# Side-chain recognition between a nanobody and a bacterial cytotoxin

The starting design was a 123-residue nanobody (VHH) directed at a cytotoxin from unclassified Desulfobacteraceae, whose sequence here may represent a single domain. All structures and outcomes were predicted by computer, and none was measured in an assay.

Target sequence: MEIKWSRSFEKSLLKFDKNFRDKVRKKLNLFLENKRHPSLRYKKVQAFRHENPPVCEISVDMGIRITLQEFDDHVYLRNIGGHDILP

Starting nanobody: QVQLQESGGGLVQAGGSLRLSCAASGQISSSITMGWFRQAPGKEREFVALIGSSTGFTYYADSVQGRFTISRDNAETTVYLQMNSLKPEDTAVYYCAASRFPLLDYLEYVDYWGQGTQVTVSS

Modelled complex:
């Protein structure tokens, strides 16, 4: 399973320190293994319910989430951040 | 697997320029972060620059900002490092690096390494 990402995701990720980026990498690997793992709190984002494929989110830590879309051959990472990345 | 091969290293006088190339081969993902690290004698390997292959996002270490430019060819299999205004402090082995995740500005994030190319800047 390949990961792809937006430019916005890269810019936002740079703002986090290494310790937090390590958590991001761990959560992304966990998502690829088992997206239903309880610590991910995987769910659809209602504000983006019109998007295809659906936009979902996973929890990283400390109120920070990743928004993503799942395609047949890859996962596309949209944004990372707090409440401000959700409408 | 991805194989990385650097070229373009050499000896140059202070104030001069060099262009390094890194050719990627093997199983190349469309979304890969590529970049450069360097290691001076007796020092730890340090980040220099990165470029996101599909996004074109670039980011530089403070020590090279404004002097070095990272770029890629249209086929996205070769990454370049244009090094201008070179200083003796830039003397190092330069390593091409790649990661399957966004960003590779820490050593631990690199999935694939090249063999390295020597850059020597004489005063």

Numbering runs sequentially along each chain, without an antibody numbering scheme. The nanobody sat across the target's N-terminal strand and neighbouring helices. In CDR1, S29, S30 and S31 lay along target E2, K4 and W5. In CDR2, T55 and F57 covered target R7 and E10, while Y59 rested on target L14. CDR3 placed F101, P102 and L103 against hydrophobic target residues, including I3, W5, F9 and L13, and its D105, Y106 and Y109 met a charged stretch formed by target K18, R21, D22 and R25.

Each round mutated the best nanobody so far, called the template, and was judged against it.

## Round 1: F101M + E108D

In CDR3, F101 packed against target I3, R25 and L28, while E108 only grazed target K18. Predicted affinity rose, and the variant became the template. M101 retained only the R25 contact, but D108 formed a salt bridge with K18, despite lying near the like-charged target D22. The shorter acid may have placed its charge better, although neither mutation was tested alone.

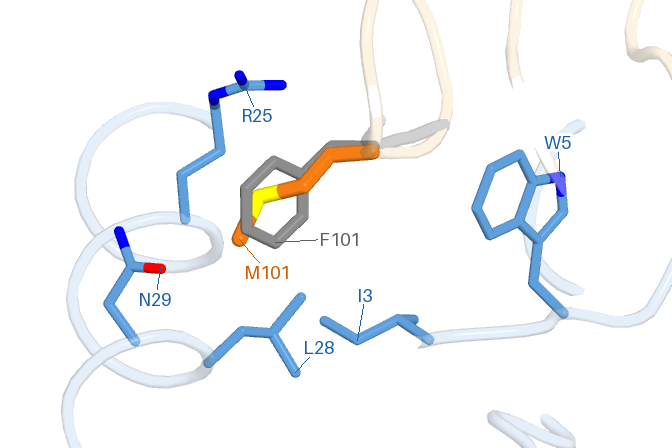
F101M beside target I3, R25 and L28, with the old side chain gray, the new one orange and target residues blue. Each close-up shows one of several predicted models, with close polar atoms joined by dashes; only those that persist from model to model count as bonds in the text.

## Round 2: I32S + Y59Q

I32 in CDR1 made marginal contact with target W5, and Y59 lay on target L14. The pair was predicted to be very harmful and was discarded. No reliable pose emerged. Both mutations reduced hydrophobic surface, which might have loosened CDR1 or uncovered L14.

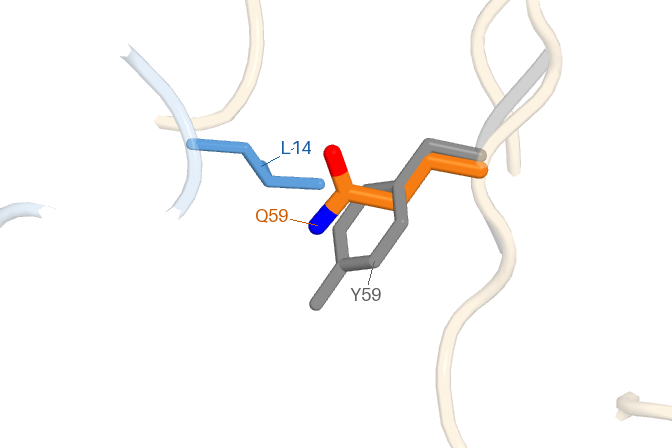
Y59Q near target L14, overlaid on the template's pose.

## Round 3: Y59E + P102I

Y59 covered target L14, and P102 nestled against target W5, F9 and L13. Predicted affinity fell steeply, leaving the template in place. The complex could not be modelled with confidence. Glutamate is a poor partner for leucine, and isoleucine lacks proline's backbone constraint, so either could have been responsible.

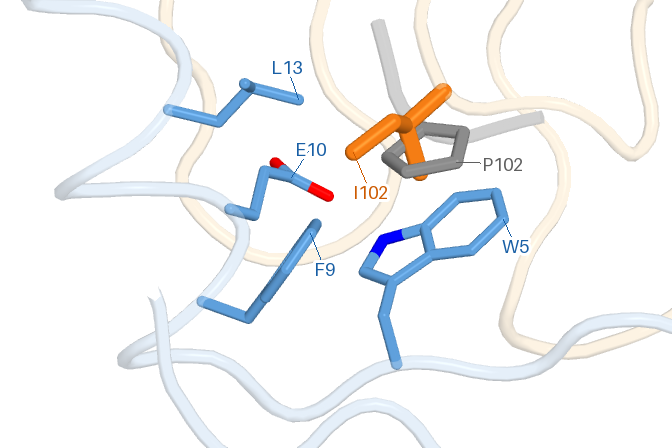
P102I with target W5, F9, E10 and L13.

## Round 4: G52S + L104P

G52 in CDR2 scarcely reached target E10, and L104 in CDR3 had no stable target contact. These mutations were predicted to be helpful, and both were carried forward. The new S52 hydroxyl hydrogen-bonded to target W5 and E10. P104 stayed off the target, but M101 gained packing on target I3, and the L103 backbone gained a hydrogen bond to target R21. Serine plausibly filled a small polar gap while proline steadied the loop.

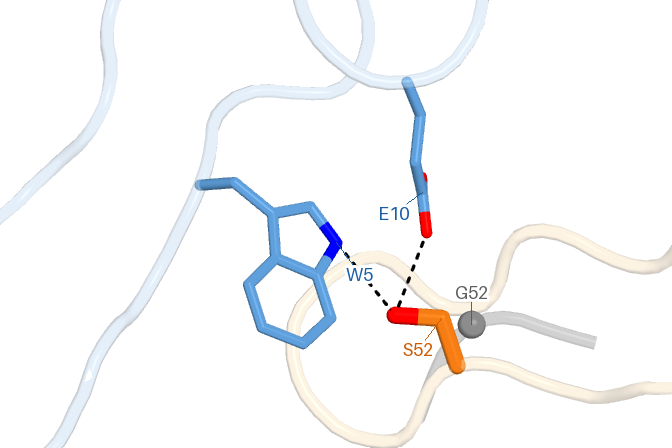
G52S with target W5 and E10.

## Round 5: G56K + F57Y + Y106F

G56 brushed target R7, F57 spread across target R7, E10, K11 and L14, and Y106 leaned on target K18 and R21. A large fall in predicted affinity ruled the variant out, and its placement was uncertain. Lysine beside R7 could have brought charge repulsion, but the added and removed hydroxyls might also have mattered.

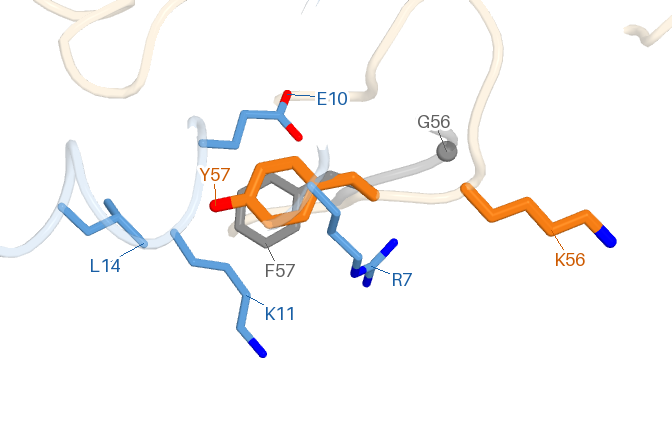
F57Y and G56K overlaid on the template's pose, near target R7, E10, K11 and L14.

## Round 6: P102Q + D105W

P102 occupied the target's W5, F9 and L13 patch, and D105 formed a salt bridge with target R21. The combination was predicted to be severely harmful and was dropped. With no dependable pose, the cause was unclear. A polar amide would suit the hydrophobic patch poorly, while tryptophan would replace an ion pair with considerable bulk.

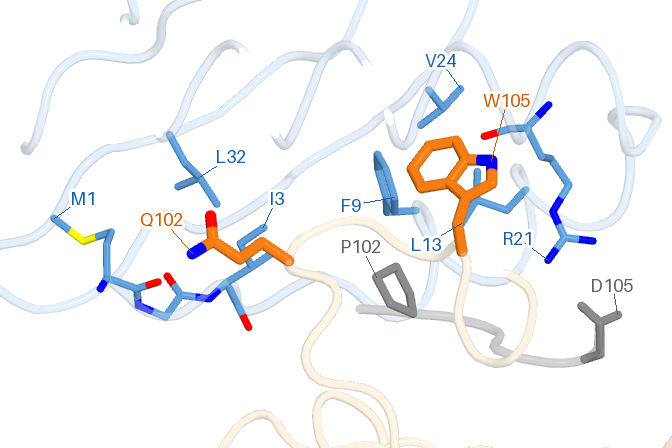
D105W and P102Q overlaid on the template's pose, with target residues including F9, L13 and R21.

## Round 7: Y59F + R100N + P102T

Y59 contacted target L14, R100 skimmed target I3 and W5, and P102 lay on target W5, F9 and L13. Predicted affinity fell sharply, so the template stood. No convincing complex was obtained. Because phenylalanine preserves the ring at 59, the CDR3 mutations seemed likelier causes, particularly the loss of proline.

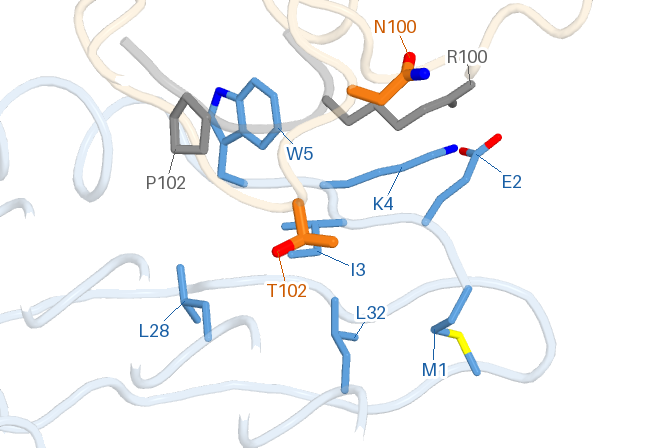
P102T and R100N overlaid on the template's pose, near target I3, K4, W5 and L28.

## Round 8: S31N + M101F + Y106E

S31 hydrogen-bonded to the backbone of target I3 and packed on target K4 and W5. M101 touched target I3 and R25, and Y106 touched target K18 and R21. The set was predicted to be strongly harmful and was not kept.

N31 preserved the serine's contacts, F101 added target L28, and E106 stayed on K18 while forming a salt bridge with R21. However, L103 lost its backbone hydrogen bond to R21, and Y109 lost its packing on K18. Glutamate may have drawn these side chains away from other partners, though the contacts hardly explained so large a loss.

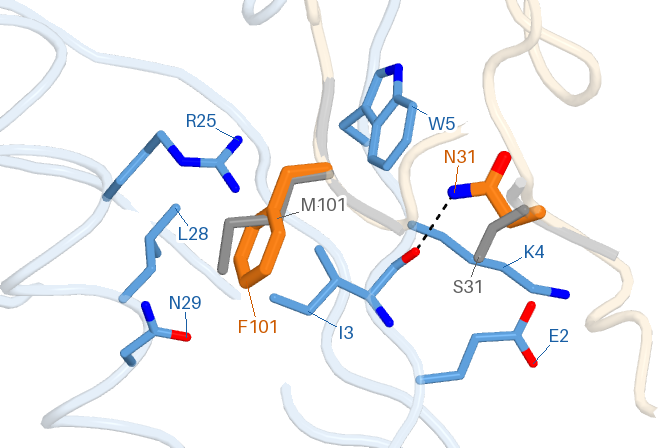
M101F and S31N with target I3, K4, W5, R25 and L28.

## Round 9: F57Y + D105S + D111I

F57 lay over target R7, E10, K11 and L14, D105 paired with target R21, and D111 sat at the fringe of target R25. Predicted affinity fell a long way, and the template was retained. The variant had no trustworthy pose. Removing acids near these arginines may have cost electrostatic attraction, but F57Y was also a suspect, having appeared in round 5.

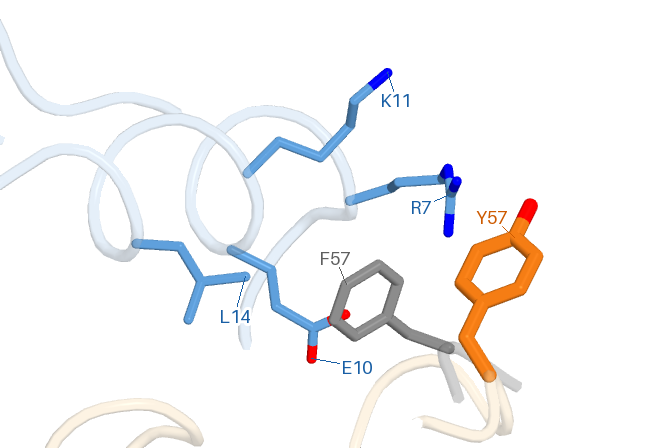
F57Y with target R7, E10, K11 and L14.

## Round 10: Y59L + R100K + Y109N

Y59 rested on target L14, and R100 lightly touched target I3 and W5. Y109 packed on target K18, R21 and R25 and hydrogen-bonded to target K18, D22 and R25. The variant was set aside after a large fall in predicted affinity.

L59 and K100 kept their predecessors' contacts, whereas N109 retained only packing on R25. Y106 shifted from R21 to D22, and M101 reached target L28, but L103 lost its hydrogen bond to R21. Asparagine was probably too small to span this charged surface as the tyrosine ring had.

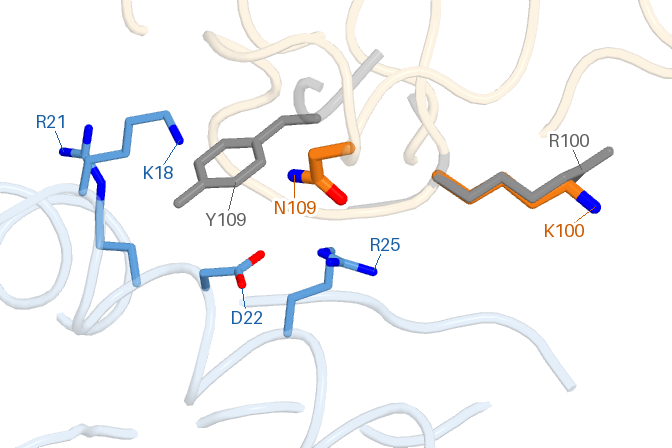
Y109N and R100K with target K18, R21, D22 and R25.

## Round 11: P102W + D108Y

P102 fitted against target W5, F9 and L13, and D108 paired with target K18 close to target D22. Together the mutations were predicted to be highly harmful, and neither was adopted. The binding arrangement was unresolved. Tryptophan may have overfilled the proline's site, and tyrosine could not supply the salt bridge.

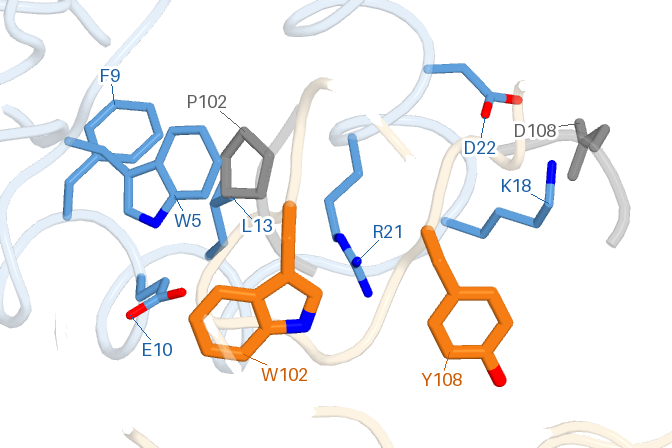
P102W and D108Y overlaid on the template's pose, with target W5, F9, L13, K18 and D22.

## Round 12: S54W + Y109H

S54 in CDR2 just reached target W5, while Y109 spanned target K18, R21, D22 and R25. The pair was predicted to be harmless but offered no clear gain, so the template stayed.

W54 packed on target K4 and hydrogen-bonded to the W5 backbone. H109 gave up K18 and R21 but kept hydrogen bonds to D22 and R25, along with packing on R25. A backbone hydrogen bond to R25 appeared at P102, and the one from L103 to R21 disappeared. Histidine seemed a better substitute for tyrosine than asparagine, although W54 may have offset a loss.

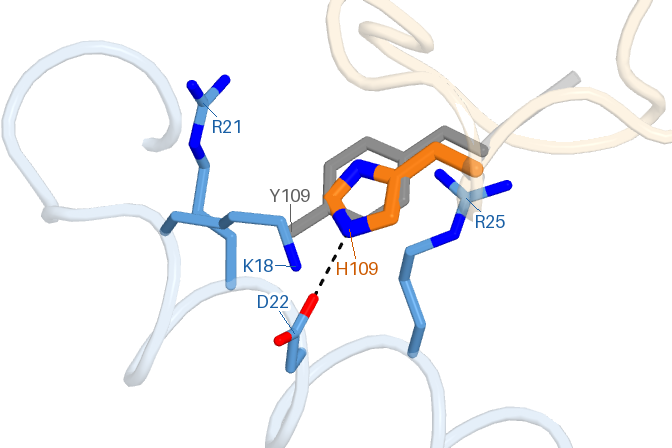
Y109H with target K18, R21, D22 and R25.

## Round 13: L103M + D105N + L107P

L103 packed on target L13, L14 and R21, with a backbone hydrogen bond to R21. D105 formed a salt bridge with that arginine, and L107 had no lasting target contact. Predicted affinity rose, making this the new template.

M103 kept the leucine's contacts, N105 held R21 through a neutral hydrogen bond, and P107 remained off the target, while Y106 lost its packing on R21. The contacts did not account for the gain. Proline may have helped preorganize CDR3, or flexible methionine may have fitted more closely. The charge at 105 appeared dispensable in this combination.

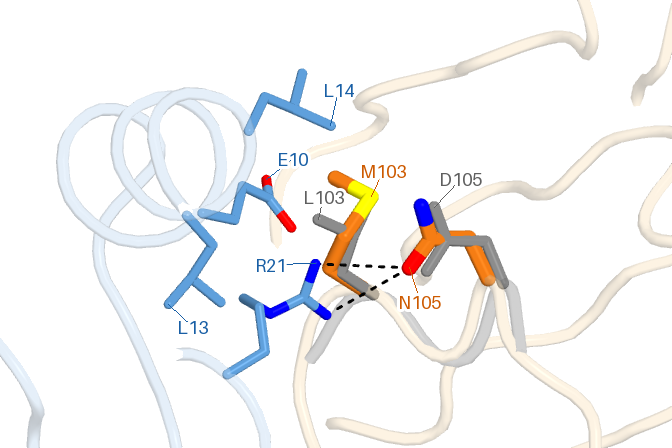
L103M and D105N with target E10, L13, L14 and R21.

## Round 14: F57D + P102L + Y106Q

F57 now covered target R7, E10 and K11, P102 contacted target W5, F9 and L13, and Y106 lay on target K18. The mutations were predicted to be harmful and were rejected.

The nanobody adopted a different pose. D57 formed a salt bridge with target K4, Q106 packed on L13 and hydrogen-bonded to target R21, and L102 made only glancing contact with W5. These polar interactions apparently did not repay the lost hydrophobic fit.

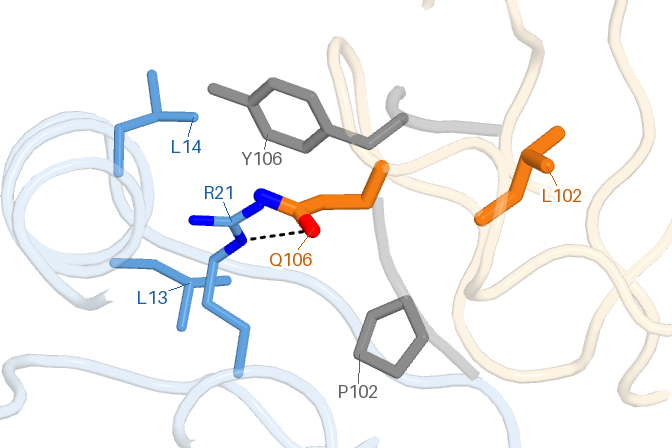
P102L and Y106Q near target L13, L14 and R21, with the template overlaid on the variant's pose.

## Round 15: S31G + F57N

S31 hydrogen-bonded to the target I3 backbone and lay against target K4 and W5, while F57 packed on target R7, E10 and K11. Predicted affinity was essentially unchanged, and so was the template.

G31 only skirted target E2 and I3, but S30 gained a hydrogen bond to E2, and S54 packed on W5 and bonded to its backbone. N57 hydrogen-bonded to R7 and E10. In CDR3, P102 lost target L13 and M103 lost packing on target R21. Gains and losses seemingly balanced, suggesting that position 57 did not strictly need a ring.

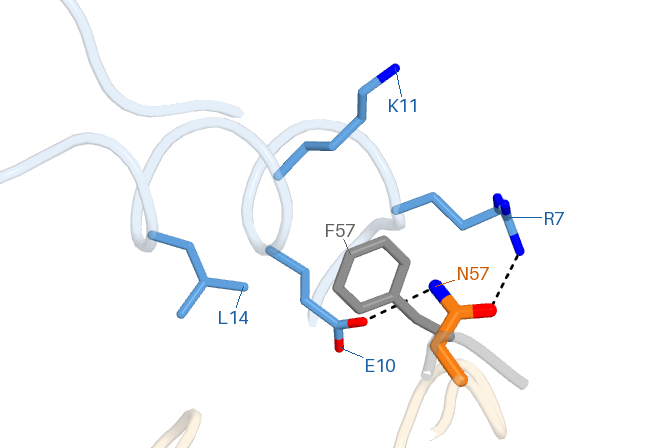
F57N with target R7, E10, K11 and L14.

## Round 16: F57Y + P102W

F57 rested on target R7, E10 and K11, and P102 on target W5, F9 and L13. Predicted affinity fell drastically, with no credible pose, and the template remained. Each mutation had already appeared in a variant with a large predicted loss, so added bulk at either site could have been the cause.

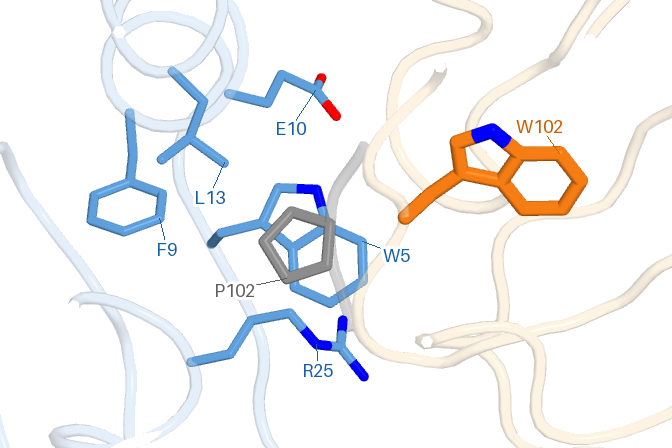
P102W overlaid on the template's pose, with target W5, F9, E10 and L13.

## Round 17: S31M + F57N + D108L

S31 engaged target I3, K4 and W5, F57 lay across target R7, E10 and K11, and D108 paired with target K18. The combination was predicted to be very harmful and was not retained. No settled pose was found. Since F57N had been tolerated alongside S31G, crowding by M31 or loss of the D108 salt bridge seemed more likely explanations.

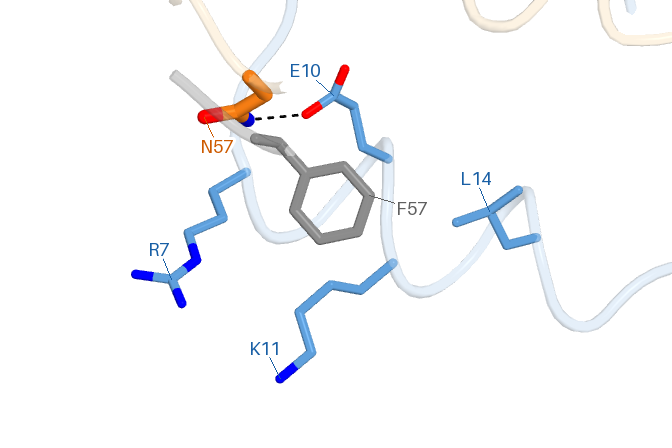
F57N beside target R7, E10, K11 and L14.

## The final design and what the target favors

The best design was the round 13 variant, carrying G52S + F101M + L103M + L104P + D105N + L107P + E108D. Its predicted affinity was far above that of the start, and its interface was modelled with confidence.

Final nanobody: QVQLQESGGGLVQAGGSLRLSCAASGQISSSITMGWFRQAPGKEREFVALISSSTGFTYYADSVQGRFTISRDNAETTVYLQMNSLKPEDTAVYYCAASRMPMPNYPDYVDYWGQGTQVTVSS

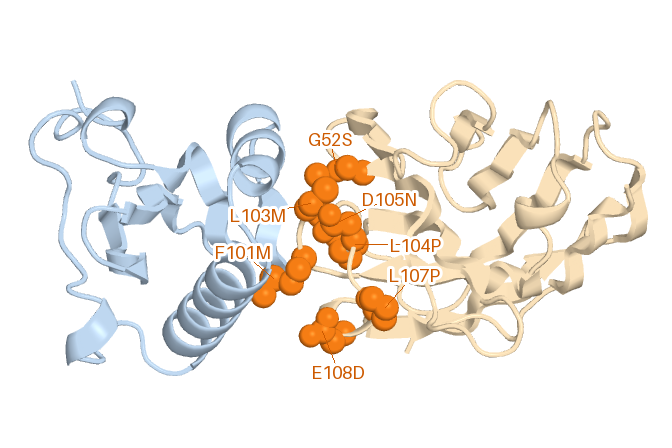
The final complex, with the target pale blue, the nanobody pale orange and side chains that differ from the start as orange spheres.

Mutations always came in groups, so preferences at individual positions remain inferences. At the hydrophobic centre, the predictions favored P102 against target W5, F9 and L13, flanked by M101 on target I3, R25 and L28 and M103 on target L13, L14 and R21. Prolines at nanobody positions 104 and 107 accompanied gains without steadily touching the target.

Around this centre, they favored a small residue at 31 beside the target strand, S52 bonding to target W5 and E10, T55 and F57 over target R7 and E10, and Y59 on target L14. The charged helix face suited N105 at target R21, Y106 and D108 at target K18, and a ring at 109 able to hydrogen-bond to target D22. Histidine at 109 and asparagine at 57 were each tolerated in one combination.

The predictions argued most consistently against replacing P102, since every such variant fared worse. Variants that replaced Y59, Y106 or D108, or introduced F57Y or Y109N, also lost predicted affinity. New salt bridges did not rescue designs that gave up packing elsewhere.